Nanobody design against a Rhodospirillales response regulator receiver domain protein

Target, a response regulator receiver domain protein from Rhodospirillales: MHVQVKIRAASRALRLLVAEDEAVIALGLKQFLLSAGHDVCGIVATADDAVAAAGRLHPDLVLMDIMLRNGDGVDAACSIWEAYRIRSLFMSALDMATQRDRAAAAYPLGFLTKPYRCEDLLSRLEQAACAGIGA

Starting nanobody, numbered sequentially along the chain: QVQLQESGGGLVQPGGSLRLSCAASGFTIGSYDLRWYRQAPGEEREFVAFIRSGSDTTNYADSVKGRFTISRDNGKNTLYLQMNSLKPEDTAVYFCVAKNIRTGRSWGQGTQVTVSS

In silico complex, binder last:
């Protein structure tokens, strides 16, 4: 019996691109998202690869760590929105309120401050699905 | 409200061509970000092609680059997908999707493309 993890994500599965440069963290996040009924269509470790993969995969949403190897997650998210009209949910170790002006160009879904609870991530994804993210 | 209806699917031999159409009603198609997706039975939905609102910037999945062309005709309010050099792995139901940031999205019912010898 495949039941989504009672997250009320009964709306629909999202195709997610994960941009995270620590492989163990990225794999754990993928396993969690799959168990919650979402698809992880790609995992990338750098800002440049996030932009390239978004263009190849056209995910519904990018889960974007702001601090990526060799790049800036905010700049990547801005490029992805401008080129492909795909939004991002930012993940950061620090409250990024000071980045809000720069990040606004990406039309972000929002920000999750690490460490975040799994329930908070899933709640944000349900809100995204209800707001029409994901075709 | 936006309504989308795909057409032009069918059975074709490998190496053949098809042109899919996606007729829109209710809104001007040029104000939408437009995508084609496809889905084979038992598989996840796969991105195929994108054309950006407000420009003719296009973007394609690697598996179809050079073979498929997305376009729109604002006068006919119709999105197209020209598919050349078709392969058996292109067999799928093809969906057009129109997305506008203010009004959300519309999703067609799909049109079947079958490539077999």

All structures and binding changes reported here are computational predictions, not experimental observations.

The first trial, G104L in the nanobody's CDR3, ranked better than the starting design. Neither glycine nor leucine held a steady target contact, and the binder's N59 stopped resting against target G55, so the contacts did not explain the gain. The G104L design became the current lead.

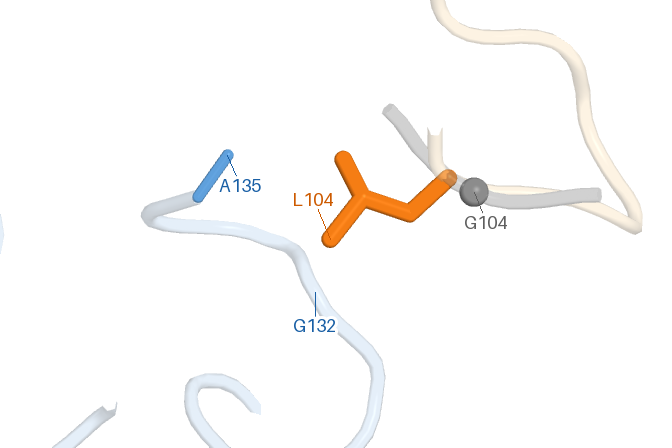
G104L near target G132 and A135, with the old side chain in gray, the new one in orange and target residues in blue. Here and below, any dashes link polar atoms that lie close in one sampled model; only those that persist from model to model count as bonds in the text.

With N59G+I101V, computed binding fell sharply, and the model could not place the nanobody reliably. In the current lead, N59 in CDR2 hydrogen-bonded to target H58 and lay against Y84, while I101 in CDR3 met target W81 and Y107. Both mutations shortened side chains that touched aromatic rings, and either could have been responsible.

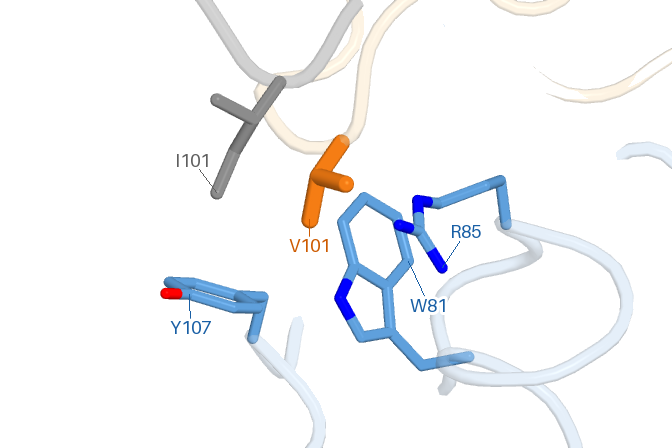
I101V laid onto the lead's pose, with target W81, R85 and Y107.

D33Y+L104F ranked far worse and gave no dependable binding mode. D33 in CDR1 had formed a salt bridge with target R85, which a neutral tyrosine could not keep. L104 had no steady contact to lose, though an effect of the bulkier phenylalanine could not be excluded.

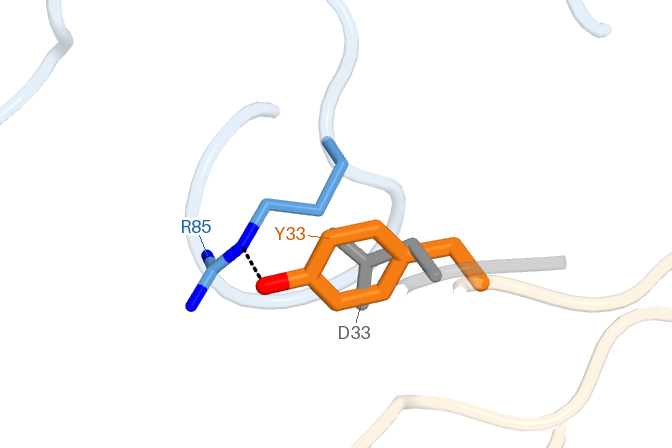
D33Y with target R85.

N59M was expected to reduce affinity greatly, and the complex became uncertain. Methionine is longer than asparagine and lacks its amide, so it probably could not replace the hydrogen bond to target H58, even if it could cover Y84.

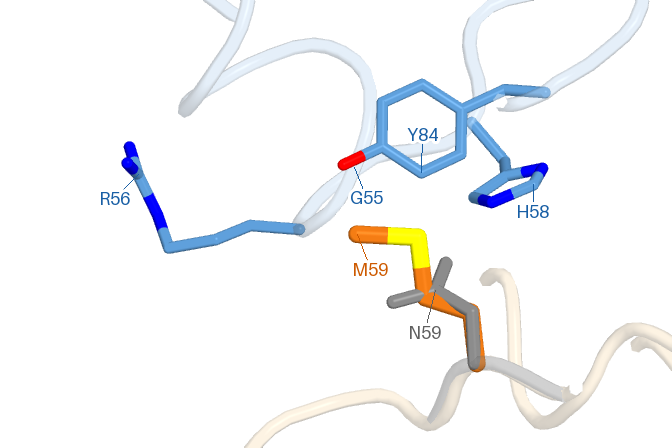
N59M laid onto the lead's pose, with target G55, R56, H58 and Y84.

R52Y, in CDR2, also sent computed binding far down, leaving no trustworthy placement. The arginine had made a salt bridge with target E82 and a hydrogen bond to its backbone. Tyrosine removed a like-charge approach to target R85, but the pairing with E82 apparently mattered more.

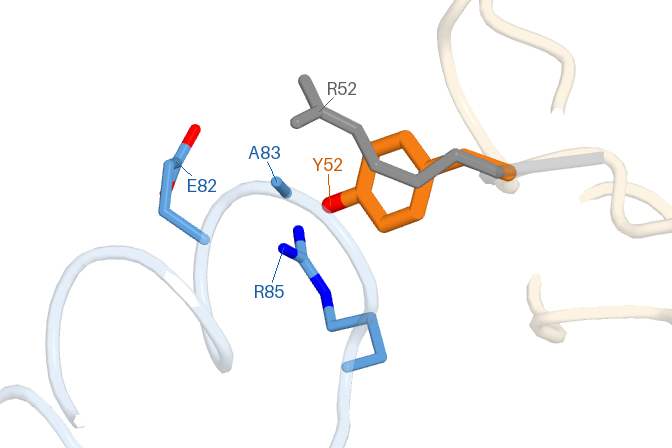
R52Y laid onto the lead's pose, with target E82, A83 and R85.

R35I, in CDR1, ranked worse. The arginine had hydrogen-bonded to target H58 and to the backbone of Y84 and R85, whereas isoleucine only grazed H58. The binder's N59 also lost its bond to H58. New contacts formed along the target helix, F47 against R56, N59 against G55 and a salt bridge from D62 to R56, but these seemingly did not make up for a long side chain that donated hydrogen bonds.

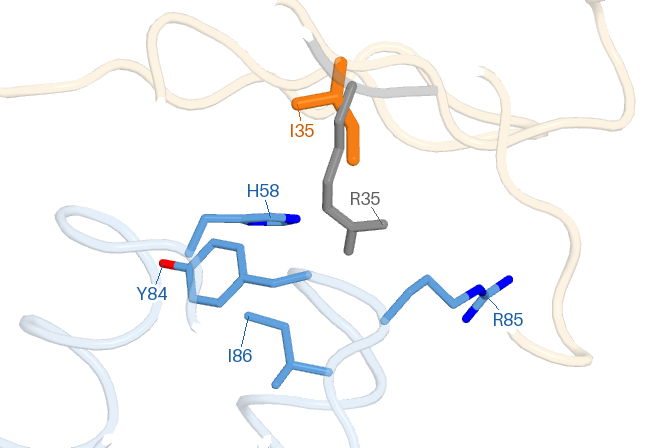
R35I with target H58, Y84, R85 and I86.

R52D+L104S ranked far below the current lead, without a credible docked structure. Aspartate put a negative charge where arginine had paired with the acidic target E82, a likely source of repulsion. The serine's share in the loss could not be separated out.

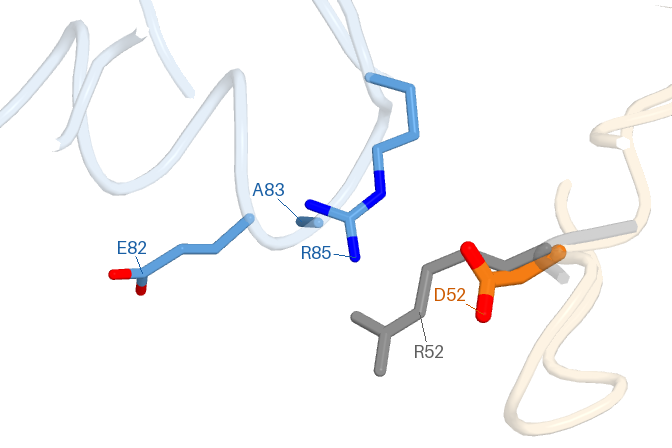
R52D with target E82, A83 and R85.

Computed binding went down with L104E. Like leucine, glutamate made no steady target contact, but the binder's framework lost the salt bridge from R45 to target D60 and the contact of W107 with target A135. The effect may have been indirect, with a charge at 104 shifting how this side of the nanobody sat.

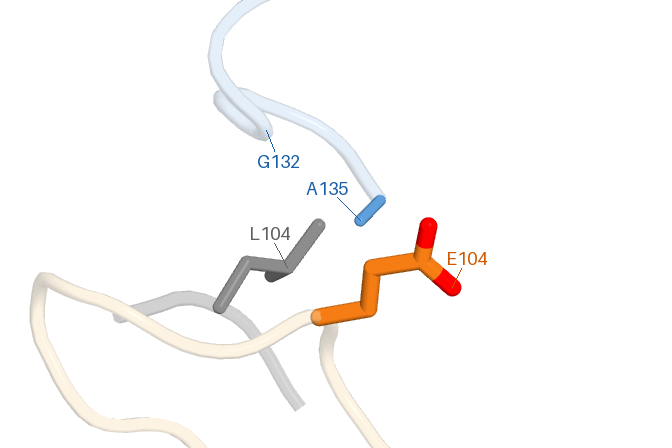
L104E with target G132 and A135.

F50V+N59Y was expected to weaken affinity severely, and no reliable arrangement emerged. F50 in CDR2 had lain against target H58 and Y84, the same residues that N59 touched. Valine offered less surface to those rings, while tyrosine put a large ring in place of a small amide, so either mutation may have spoiled the fit.

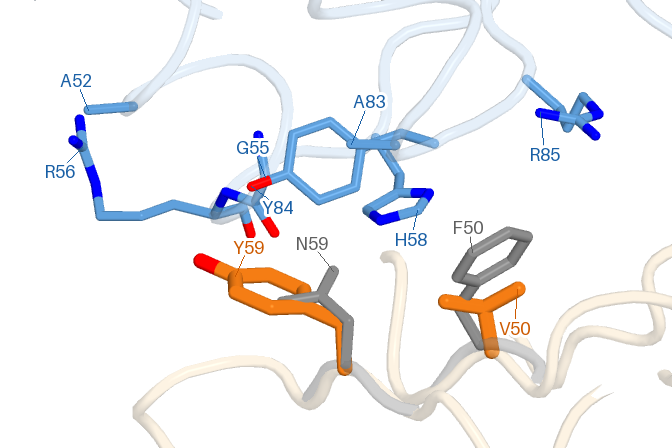
N59Y and F50V laid onto the lead's pose, with target residues including G55, H58 and Y84.

N59Q ranked far worse, with the nanobody's position left in doubt. Glutamine kept the amide and added just one methylene. This suggested that bonding to target H58 while lying against Y84 depended on asparagine's length as well as its polarity.

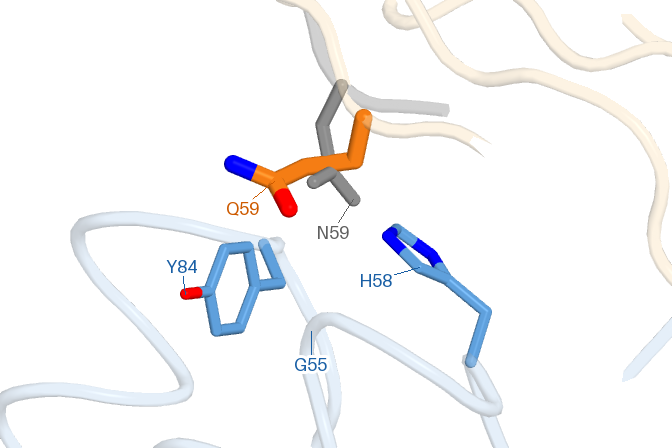
N59Q with target G55, H58 and Y84.

For D33K+R52S, computed binding dropped steeply and the model settled on no convincing complex. The lead had matched D33 to target R85 and R52 to target E82. Lysine set a positive charge beside R85 and serine left E82 without its partner, so both salt bridges were given up together.

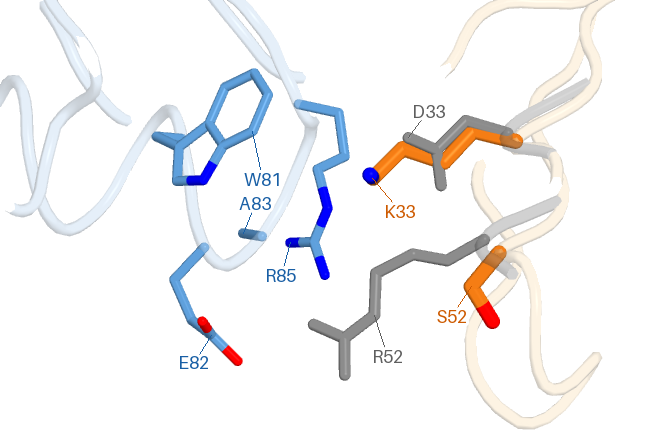
D33K and R52S laid onto the lead's pose, with target W81, E82, A83 and R85.

F50I+I101M ranked much worse, again with no well-defined placement. Both positions stayed hydrophobic, but the ring against target H58 and Y84 was gone, and a flexible chain replaced the branched one against W81 and Y107. Shape therefore seemed to matter at one or both sites.

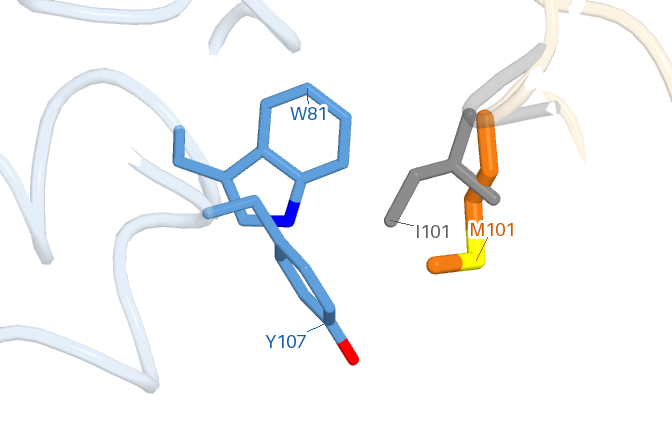
I101M laid onto the lead's pose, with target W81 and Y107.

D33Y+N59L was expected to cut affinity heavily and yielded no reliable complex. Tyrosine removed the charge that paired with target R85, and leucine, though close to asparagine in size, could not hydrogen-bond to target H58. Given the earlier results at 59, the leucine alone might have been enough.

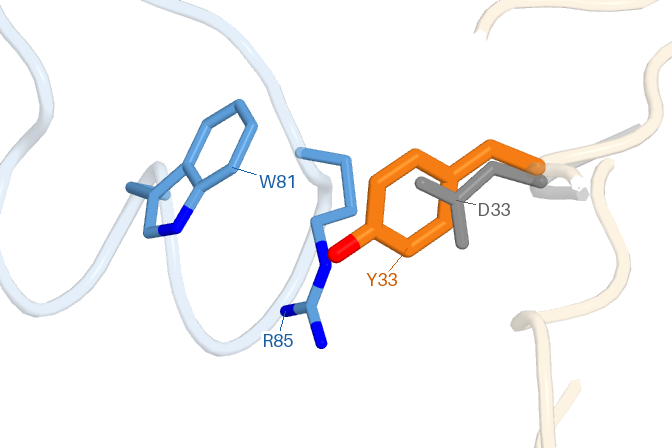
D33Y laid onto the lead's pose, with target W81 and R85.

F50D+I101L lowered computed binding by a wide margin, and the docking was again uncertain. Aspartate placed a small charged group where phenylalanine had covered target H58 and Y84, and leucine changed the branching against W81 and Y107. The first was the more drastic change, but neither was tested alone.

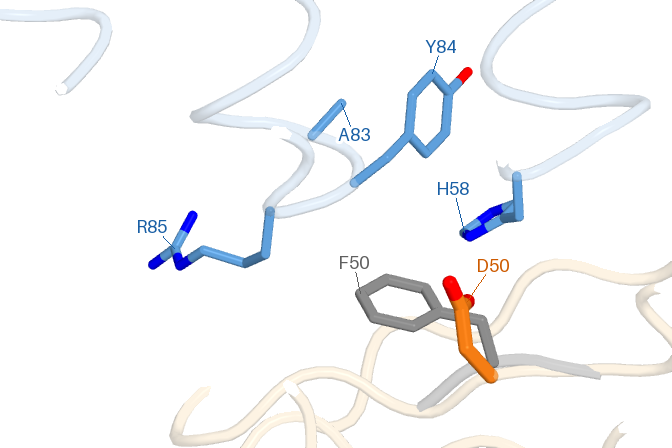
F50D laid onto the lead's pose, with target H58, A83, Y84 and R85.

S53V+R105I ranked better. In CDR2, S53 had made no steady contact, and valine only brushed target R85. In CDR3, neither R105 nor its replacement engaged the target steadily, and the binder's R35 lost its hydrogen bond to the R85 backbone. These contacts did not account for the gain, and neither mutation could be credited alone. Both were carried forward.

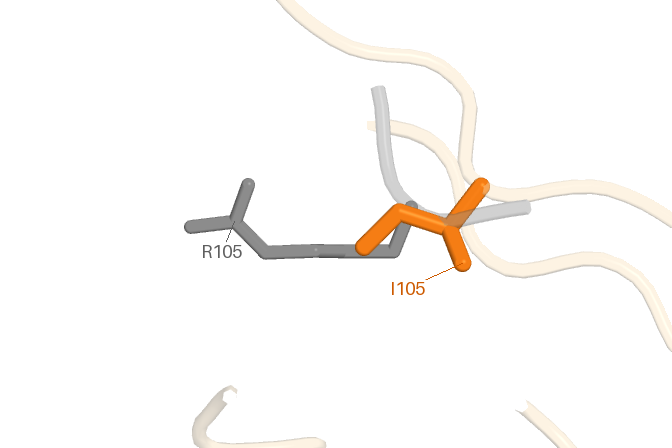
R105I, with no target residue close enough to be drawn.

The best design overall was S53V+G104L+R105I, which ranked far better than the start and had a confidently predicted interface. In its final model, L104 rested against target G132 and A135, a contact that had not been steady when the leucine was introduced.

Final sequence: QVQLQESGGGLVQPGGSLRLSCAASGFTIGSYDLRWYRQAPGEEREFVAFIRVGSDTTNYADSVKGRFTISRDNGKNTLYLQMNSLKPEDTAVYFCVAKNIRTLISWGQGTQVTVSS

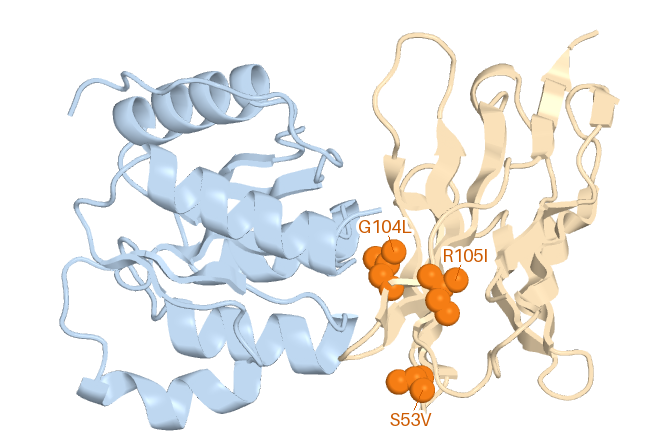
The final complex, with the target in pale blue, the binder in pale orange and side chains that differ from the start as orange spheres.

Overall, the predictions favored keeping the polar side chains facing target H58 and E82 to R85. The clearest cases, each tested by single mutations, were asparagine at binder position 59 for H58 and Y84, arginine at 52 for E82, and arginine at 35 for H58 and the Y84 backbone. They also favored keeping the acidic D33 opposite target R85, the aromatic F50 against H58 and Y84, and the branched I101 against W81 and Y107, although these were only changed in pairs. Binder F47, against target R56 to H58, and Y37, bonded to the H58 backbone, contributed to the final interface but were never varied.

The predicted gains came from aliphatic side chains at the margins: leucine at 104, and valine at 53 together with isoleucine at 105. The changes to avoid, by these predictions, were removing or reversing the charges facing E82 and R85, losing the hydrogen-bond donor at 35, replacing N59 even with glutamine, and putting glutamate at 104.